# Side-chain chemistry of an antibody Fv against a transglycosylase SLT domain protein

The target is a transglycosylase SLT domain-containing protein from a Rhodospirillaceae bacterium.

Target sequence: MSIDEWVNFLNWLVYGGGALLAIGLWRKQGKKTGGVDVSDSQPFDSIKQQFQADQYAPYSAEATQLFATAAPYAKVSPAWSTQRQLHRLLEKESAGWVGIPNYTYGQGKAGQRHGSDISKPRNRARWVNVHAELKQGIIGAKSTATGLGQLLLGNTKIYYPEKELGIGDAFNEAVGFLSYIKDRYGSPAAALDFHDRQGWY

Starting Fv, with heavy (HC) and light (LC) chains each numbered sequentially: VH: EVQLVESGGGLVQPGGSLRLSCAASGFDIEENRMHWVRQAPGKGLEWVGWIRVDMGLTDYADSVKGRFTISADTSKNTAYLQMNSLRAEDTAVYYCARQDGVKMYWGQGTLVTVSS VL: DIQMTQSPSSLSASVGDRVTITCRASQDVRFMVAWYQQKPGKAPKLLIYSADYLESGVPSRFSGSGSGTDFTLTISSLQPEDFATYYCQQDDDNPPTFGQGTKVEIK

Predicted complex (target, then binder):
């Protein structure tokens, strides 16, 4: 996990221009000390726009590209993007559906309204709204798990680059998924091994 | 042997500042989540915050957010809790704790007394 | 934040008694609960992690159980050195949170 990975990381951060890299690196240091500069946020917003699908099917080229792009932001190797254990976890947690809730309605019998049909784009947008309603206390649920990695809402505040604003955004959710795996387990293989013994991760 | 030693506690006036240290040995703090947890006299445990140096991550309890800052010096293998704008309700024994996977291990604690 | 509610807040027991302490989470925390013992003037000591795994060096009279929202610490035969305060803690969702504690006193 070497100099080559750092070179790839720097090249990847630029995405289409050396001028953006030079400005972006300088402005990102300023960003860590305070507010967001528009020029510093442009490369990140461009990256988010690349990942607008409702689903990133496990083992697909699209999911692999998403994870490879997210890896530097999670401070993990891009080699994670092709690990079958990572895609197996994605499959188990969300089947690759962006923003998908994992909720049990503790407030009566309203659970039947959740979409078991996750192939529909309108269901994805609704699920993002359900998590907003849950955060505001408008509805009750057994779990606040959300998105590609099924992170609890408190964990999204730590691992998503845009915190809770990243719910329903594929790139934020991918970064968060990788970051959570690194922080809690160290690797996708360790996380999957834990999941197989305990039934969760 | 793994060891955590807190220091820097003492008496301070309200509105004052104090910096606590947590000297670690037997492991690298850079790769481990390091917590601060406090306990007011006769009261329970209250999580204060944590740092994960290698990932650039921190978090703080709402009761201390904006007033306390956790940092680390990896060359000294030491974590710090900078406490500013101290209040009487910050009076507590402050523990540092290492999270190693699913396990948490504690230092002996250092007493901070904030009195007018 | 996930609230952890312990019951009882205190209890009196005799050496040899079976002691049961419960902890309820305000939402599903899976198995991500730890139990700590704290004696006066001492730091908390890990007893149980991941709901039911016994930490190395902890006597086998201690056991944990539960998942989801309801968790139990059991001391099968109370010993003189077990008079202490016990805390549950969840670490499934950030931030980690503690129960308010259960003081076990000699009768």
């Amino acid at each position: 996990m070497s100099i080559d990975e750092w070179v790839n990381f720097l090249n990847w951060l630029v995405y289409g221009g050396g001028a953006l890299l030079a400005i972006g690196l300088w402005r990102k240091q300023g960003k860590k000390t305070g507010g967001v500069d528009v020029s510093d946020s442009q490369p990140f917003d461009s990256i988010k726009q690349q990942f607008q699908a409702d689903q990133y099917a496990p083992y697909s080229a699209e999911a692999t590209q998403l994870f490879a792009t997210a890896a530097p932001y999670a401070k993990v190797s891009p080699a994670w993007s092709t690990q079958r254990q990572l895609h197996r976890l994605l499959e188990k947690e969300s089947a690759g559906w962006v923003g998908i809730p994992n909720y049990t309605y503790g407030q009566g019998k309203a659970g039947q309204r959740h979409g078991s049909d996750i192939s529909k784009p309108r269901n994805r947008a609704r699920w993002v709204n359900v998590h907003a309603e849950l955060k505001q206390g408008i509805i009750g649920a057994k779990s606040t798990a959300t998105g590609l990695g099924q992170l609890l809402l408190g964990n999204t505040k730590i691992y998503y680059p845009e915190k809770e604003l990243g719910i329903g955004d594929a790139f934020n959710e991918a970064v968060g998924f990788l970051s959570y795996i690194k922080d809690r387990y160290g690797s996708p293989a360790a996380a999957l091994d834990f999941h197989d013994r305990q039934g969760w991760y | 042997e793994v060891q955590l030693v807190e220091s820097g506690g003492g008496l301070v006036q309200p509105g004052g500042s104090l910096r606590l240290s947590c000297a670690a040995s037997g492991f690298d703090i850079e790769e481990n989540r390091m917590h601060w947890v406090r306990q007011a006299p006769g009261k329970g445990l209250e999580w204060v915050g944590w740092i994960r140096v290698d990932m650039g991550l921190t978090d703080y309890a709402d009761s201390v957010k904006g007033r306390f800052t956790i940092s680390a010096d990896t060359s000294k293998n030491t974590a710090y809790l900078q406490m500013n704008s101290l209040r009487a309700e910050d009076t507590a024994v402050y523990y540092c704790a290492r999270q190693d996977g699913v396990k948490m291990y504690w230092g002996q604690g250092t007493l901070v007394t904030v009195s007018s | 934040d996930i609230q952890m509610t312990q019951s009882p807040s205190s209890l009196s027991a005799s050496v040899g008694d079976r002691v049961t302490i419960t902890c309820r989470a305000s939402q599903d925390v899976r198995f991500m609960v730890a139990w700590y013992q704290q004696k006066p003037g001492k730091a908390p000591k890990l007893l149980i992690y991941s709901a039911d795994y016994l930490e190395s060096g902890v006597p086998s009279r201690f056991s944990g159980s539960g998942s989801g929202t309801d968790f139990t610490l059991t001391i099968s035969s109370l010993q003189p050195e077990d008079f202490a305060t016990y805390y549950c803690q969840q670490d499934d969702d950030n931030p980690p949170t503690f129960g308010q504690g259960t003081k076990v006193e000699i009768k």

Every structure here is predicted, and every binding outcome is computed from those structures rather than measured.

## The interface across both chains

Round 1 makes HC L57Q + LC D92N in the starting design, and the predicted verdict is strongly destabilizing for binding. HC Leu57 rests against the target's Tyr159 (residues without HC or LC are always the target's). HC Gln57 instead hydrogen-bonds to the backbone of Tyr160 and Pro161. LC Asn92 keeps the aspartate's backbone hydrogen bond to Asn155 but leaves Leu152. The Fv shifts, and HC Arg33 and HC Arg52 both lose hold of Asp183, which plausibly explains the cost. The starting design remains the template, the best so far and the basis for the next round.

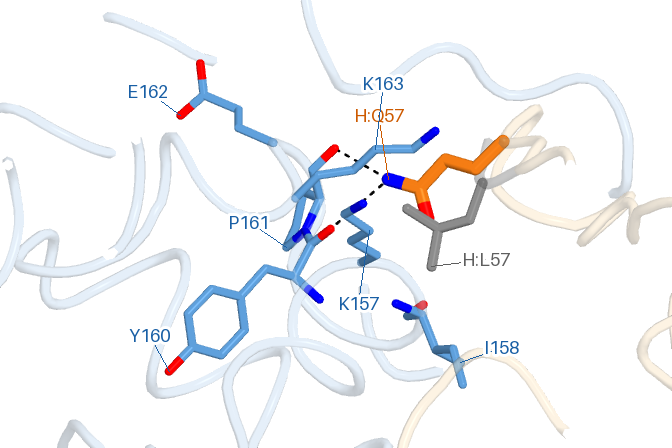
HC L57Q near Tyr160, Pro161 and Lys163, with the old binder laid onto the new pose, the old side chain gray, the new one orange and target residues blue. In every panel, a dashed line is a polar contact in that particular model; the description keeps to bonds found in a majority of the models.

In round 2, HC R33K + LC Y53N behaves in the model as an improved binder. HC Lys33 preserves the salt bridge to Asp183 but drops arginine's hydrogen bond to Tyr159. LC Tyr53 hydrogen-bonds to Gln198, which the shorter asparagine only grazes. These losses do not explain the gain, and neither mutation can be credited alone. Both enter the template.

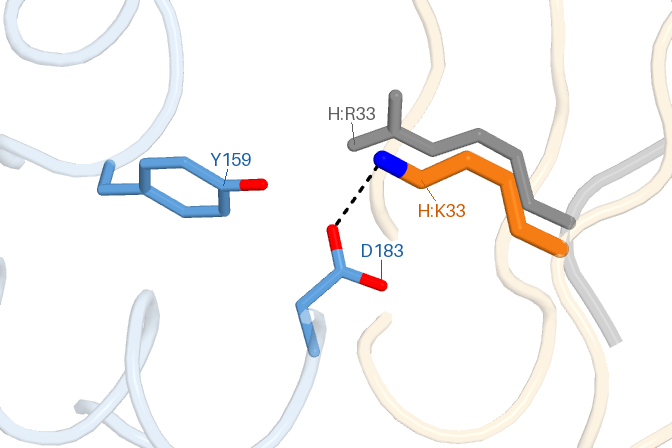
HC R33K with the target's Tyr159 and Asp183.

Benchmarked against that template, round 3's LC F31Y + LC D92R ranks higher for predicted binding. LC Phe31 lies against Phe194, Gln198 and Trp200. Tyrosine keeps the ring and adds a hydroxyl, hydrogen-bonding to Tyr185 and His195 while packing against His195 and Gln198. LC Arg92 retains the aspartate's contacts with Leu152 and Asn155. Nearby, LC Arg30 trades an unfavorable closeness to Arg184 for a salt bridge with Glu93. The new polar contacts probably help, and both mutations are carried forward.

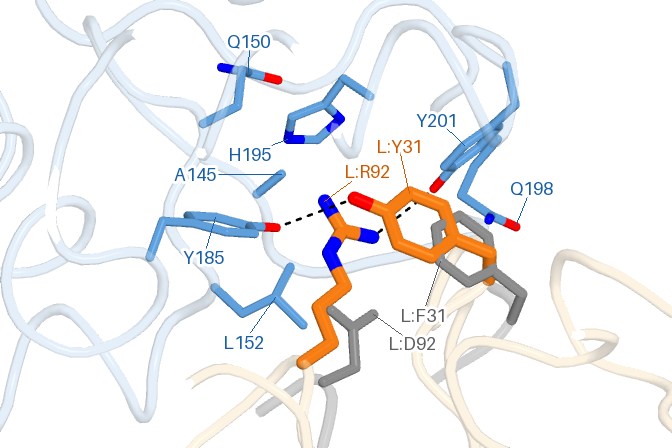
LC F31Y + LC D92R among the target's Gln150, Leu152, Tyr185, His195 and Gln198.

## CDR-L1 between Glu93 and His195

For round 4, LC R30A, the computed call is weakened binding relative to the template. Alanine touches Trp200 but has neither the charge nor the reach to pair with Glu93 as arginine does. LC Tyr31 also loses its hydrogen bond to Tyr185, suggesting that the arginine helps position its neighbor. The template keeps LC Arg30.

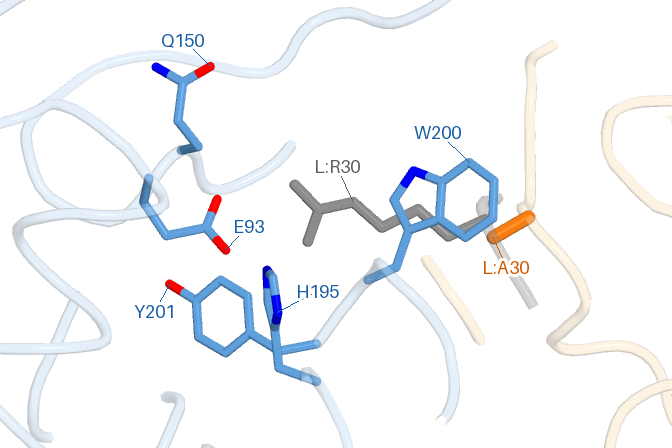
LC R30A with the target's Glu93, Trp200 and Tyr201.

Round 5's LC R30Y + LC Y31A is likely to be highly detrimental to binding. The Glu93 salt bridge and the hydrogen bonds to Tyr185 and His195 disappear, neither new residue finds a lasting contact, and the pose shifts. A tyrosine one position earlier apparently cannot stand in for LC Tyr31. The template is unchanged.

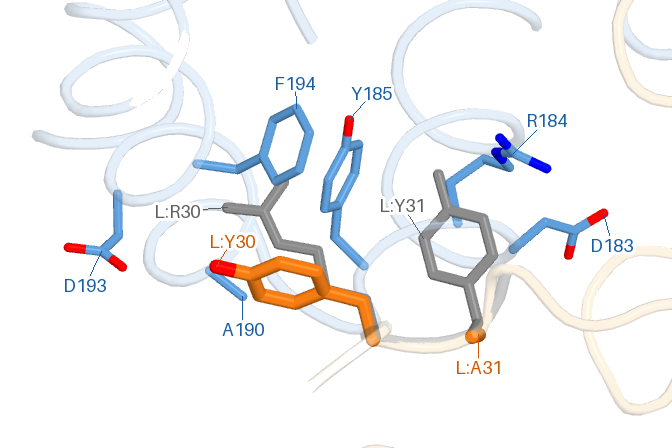
LC R30Y + LC Y31A near Arg184, Tyr185 and Phe194, with the old binder laid onto the new pose.

## Heavy-chain loops and CDR-L3

In round 6, HC L57Q + HC V102F is predicted to make the Fv bind much worse. In the template, HC Leu57 meets Tyr159 and HC Val102, in CDR-H3, meets Phe194. The variant cannot be placed reliably, so its contacts are unknown. L57Q has now appeared in two poor pairs, though never alone, and the bulk of phenylalanine could also be responsible. Neither is kept.

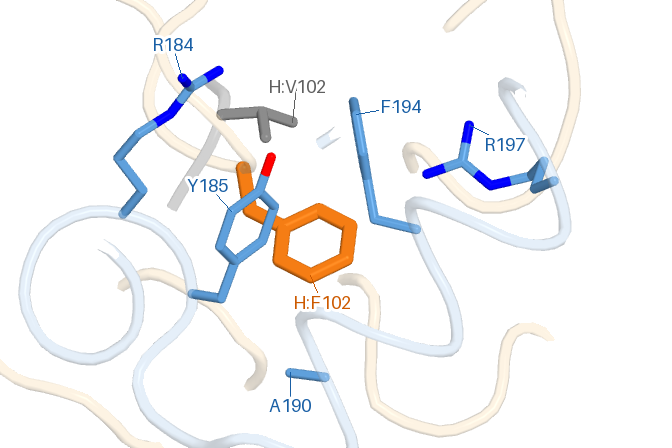
HC V102F with the target's Arg184, Tyr185 and Phe194.

Round 7 tests HC R52K, and the modelled verdict is roughly neutral for binding. Lysine forms a salt bridge with Asp183 just as arginine does. This site seems to need a long, positive side chain more than the guanidinium group itself. With no gain, HC Arg52 stays.

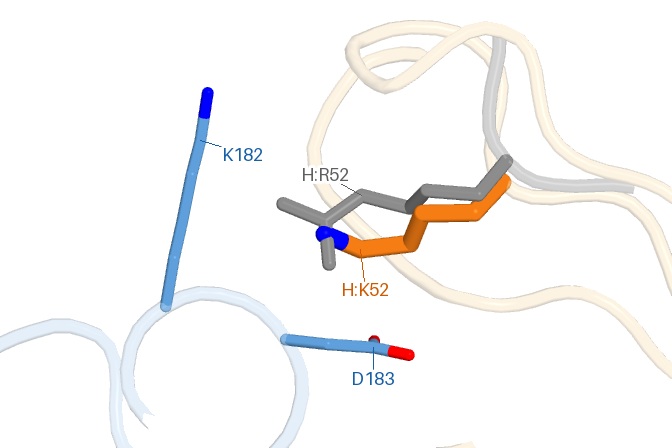
HC R52K beside the target's Lys182 and Asp183.

The round 8 variant, HC G56I + LC D93N, behaves in the prediction about like the template. HC Ile56 reaches Lys75, where glycine has no lasting contact. LC Asn93 keeps the aspartate's packing on Leu152 and its hydrogen bonds to the backbone of Gly154 and Asn155. An amide can accept such bonds too, so the charge may be dispensable, although opposing effects could cancel. Neither mutation is adopted.

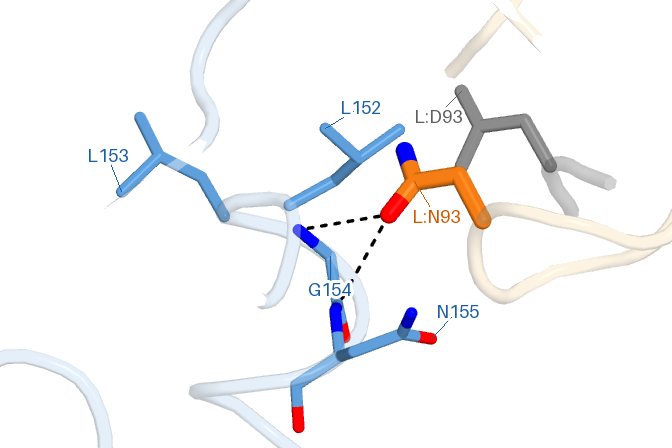
LC D93N with the target's Leu152, Gly154 and Asn155.

## Light-chain loops around Gln198 and Trp200

Set against the template, round 9's LC D52N ranks higher for computed binding. Aspartate and asparagine both only brush Gln198, so local contacts offer no explanation. Elsewhere, LC Arg92 gains a hydrogen bond to the Gln150 backbone, while HC Arg52 comes near the like-charged Lys182. Removing a negative charge at the rim may help indirectly. LC Asn52 joins the template.

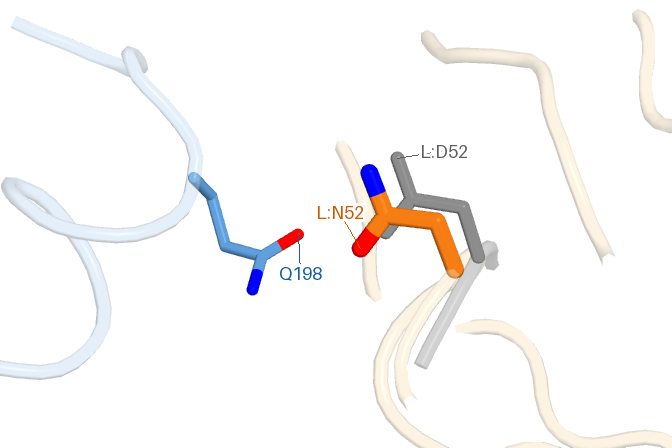
LC D52N beside the target's Gln198.

Round 10, LC Y31R + LC D93H, draws a prediction of greatly weakened binding. No trustworthy pose emerges, so only the template's contacts can guide us. Arginine removes the ring that sits against His195, Gln198 and Trp200, and histidine puts a bulkier group where aspartate fits the backbone of Gly154 and Asn155. Either could be responsible, and both are discarded.

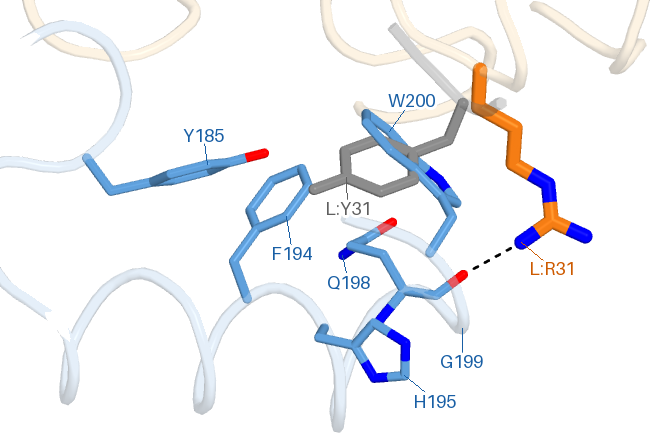
LC Y31R among the target's Tyr185, His195, Gln198 and Trp200.

LC R30L, in round 11, is expected to be detrimental to binding. Leucine preserves the packing on Trp200 but cannot pair with Glu93. The hydrogen bonds from LC Tyr31 to Tyr185 and from LC Arg92 to Gln150 also vanish. As with alanine, hydrophobic contact seems a poor substitute for the salt bridge, and the template stands.

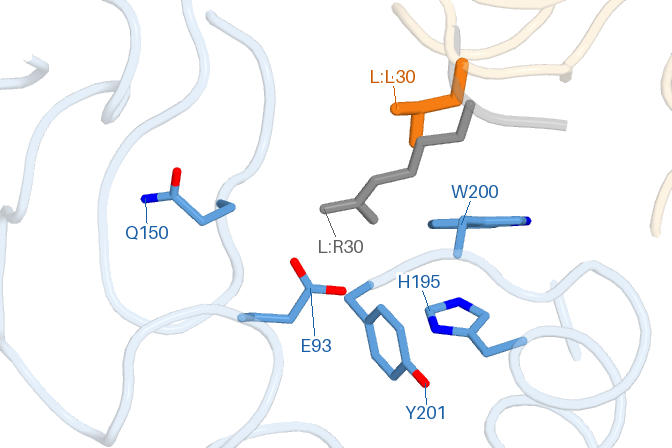
LC R30L with the target's Glu93, Gln150 and Trp200.

Round 12's LC N53M makes the Fv bind worse in the model. Methionine, like asparagine, scarcely meets Gln198, so the contacts leave the result unexplained. A small polar residue may simply suit this edge better than a larger, more hydrophobic one. LC Asn53 remains.

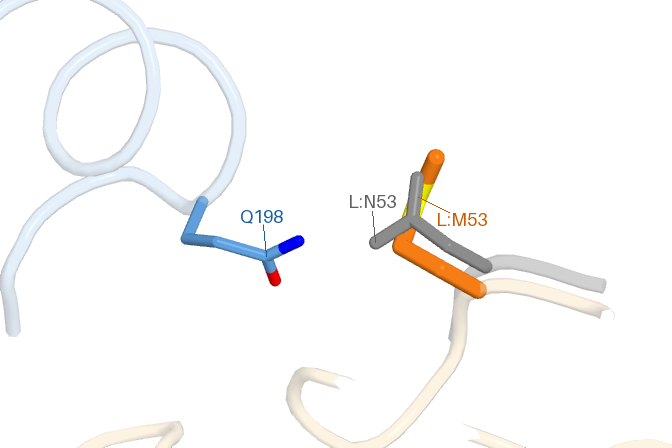
LC N53M beside the target's Gln198.

## The surface around Asp183 and Arg184

Round 13 combines HC V102L + LC M32L, with a predicted verdict of destabilizing for binding. HC Val102 nestles against Arg184, Tyr185 and Phe194, whereas leucine holds only Arg184. LC Met32 also rests on Arg184, which its replacement merely skims. LC Ser50 picks up Phe194, but LC Arg92 loses Gln150. All the exchanged side chains are hydrophobic, so shape probably matters here. The template keeps valine and methionine.

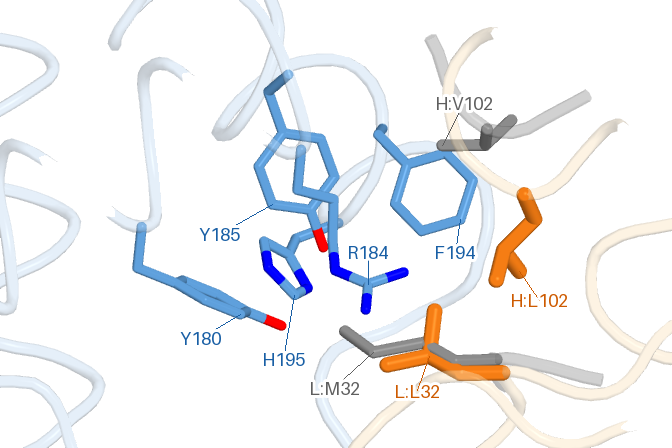
HC V102L + LC M32L among the target's Tyr180, Arg184, Tyr185 and Phe194.

In round 14, HC R52N + LC R30I is modelled as a severely compromised binder. The salt bridges from these positions to Asp183 and Glu93 are both lost, and the Fv adopts a different pose, with HC Asn52 hydrogen-bonding to Tyr159 and LC Ile30 against Phe44. The two arginines may together set the orientation, and both stay in the template.

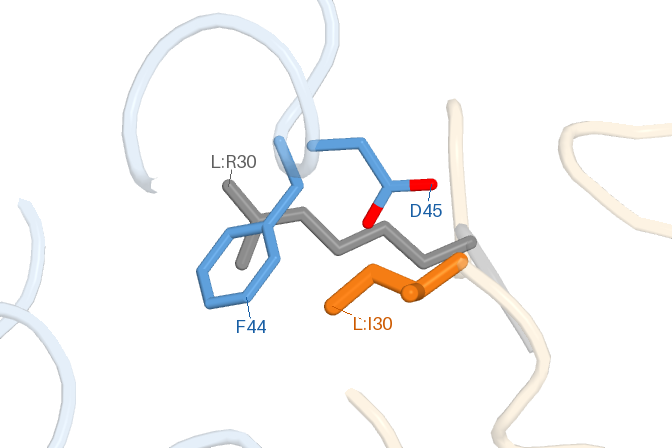
LC R30I near the target's Phe44 and Asp45, with the old binder laid onto the new pose.

Compared with the template, round 15's HC R52N + HC D59E ranks lower for predicted binding. HC Asn52 still hydrogen-bonds to Asp183, but without a salt bridge, and HC Glu59 packs on Ile158 as aspartate does. A new salt bridge between HC Asp54 and Lys182 does not compensate, and LC Arg92 loses Gln150. Given that lysine is tolerated at HC 52, the missing charge is the likelier cause. The pair is set aside.

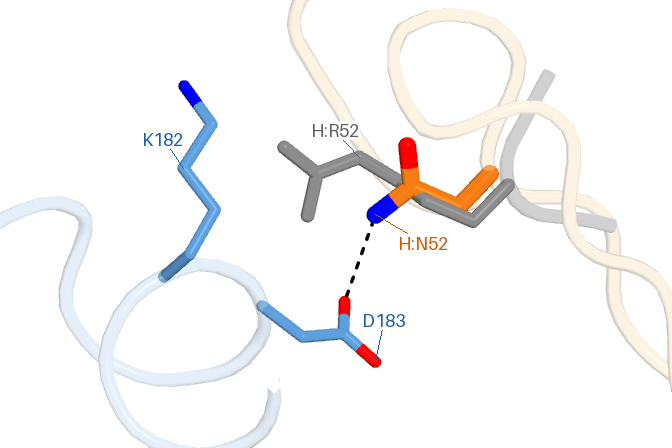
HC R52N beside the target's Lys182 and Asp183.

## Light-chain contacts with Glu93 and Gln150

For round 16, LC R30K + LC R92D, the computed call is much weaker binding. LC Lys30 stays on Trp200 but, despite its charge, misses Glu93. LC Asp92 keeps Leu152 and Asn155 while losing the Gln150 backbone, and LC Tyr31 loses its hydrogen bonds to Tyr185 and His195. The two arginines may support this network together, but the pair cannot separate their roles. The template is retained.

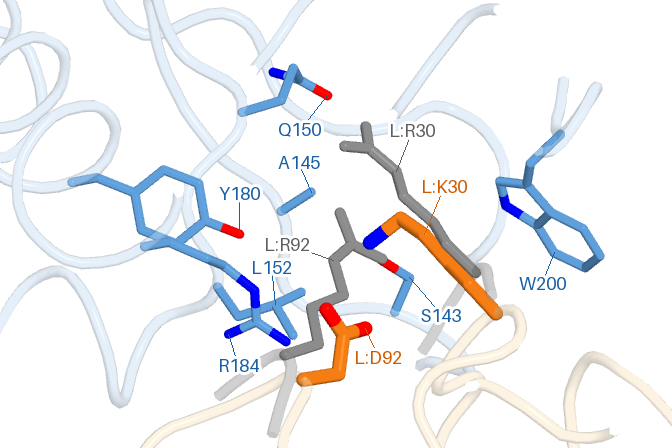
LC R30K + LC R92D among the target's Gln150, Leu152, Arg184 and Trp200.

## What the target asks of a binder

The best design overall is the round 9 template, carrying HC R33K and LC F31Y + D52N + Y53N + D92R. It has a confidently modelled interface and is predicted to bind far better than the starting Fv.

Its sequence: VH: EVQLVESGGGLVQPGGSLRLSCAASGFDIEENKMHWVRQAPGKGLEWVGWIRVDMGLTDYADSVKGRFTISADTSKNTAYLQMNSLRAEDTAVYYCARQDGVKMYWGQGTLVTVSS VL: DIQMTQSPSSLSASVGDRVTITCRASQDVRYMVAWYQQKPGKAPKLLIYSANNLESGVPSRFSGSGSGTDFTLTISSLQPEDFATYYCQQDRDNPPTFGQGTKVEIK

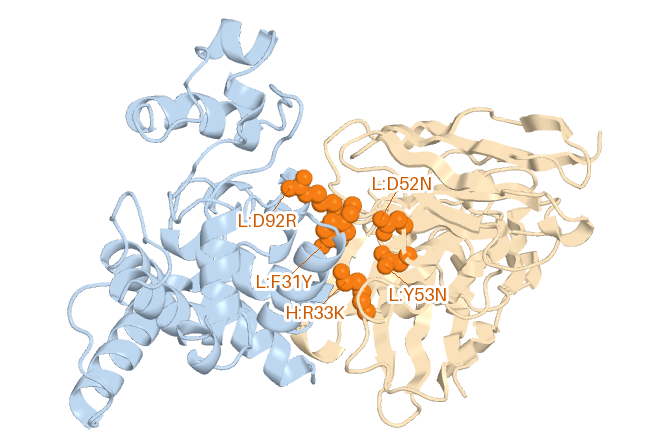
The whole final complex, with the target pale blue, the binder pale orange and the side chains that differ from the start as orange spheres.

On the heavy chain, the predictions favor positive charges facing Asp183: lysine at HC 33, and arginine or lysine at HC 52. They also favor keeping HC Leu57 against Tyr159 and the compact HC Val102 against Arg184, Tyr185 and Phe194, though these two were only changed in pairs.

On the light chain, they favor LC Arg30 reaching Glu93, LC Tyr31 hydrogen-bonding to Tyr185 and His195, LC Met32 on Arg184, and LC Arg92 beside Gln150 and Leu152. LC 93 suits a small acceptor, aspartate or asparagine, for the backbone of Gly154 and Asn155. Small, neutral, polar residues do best at LC 52 and 53, for reasons the contacts do not reveal.

The changes to avoid, by the same predictions, are replacing LC Arg30, removing the LC 31 ring, neutralizing HC 52, putting methionine at LC 53 and, less certainly, enlarging HC 102 or making HC 57 polar.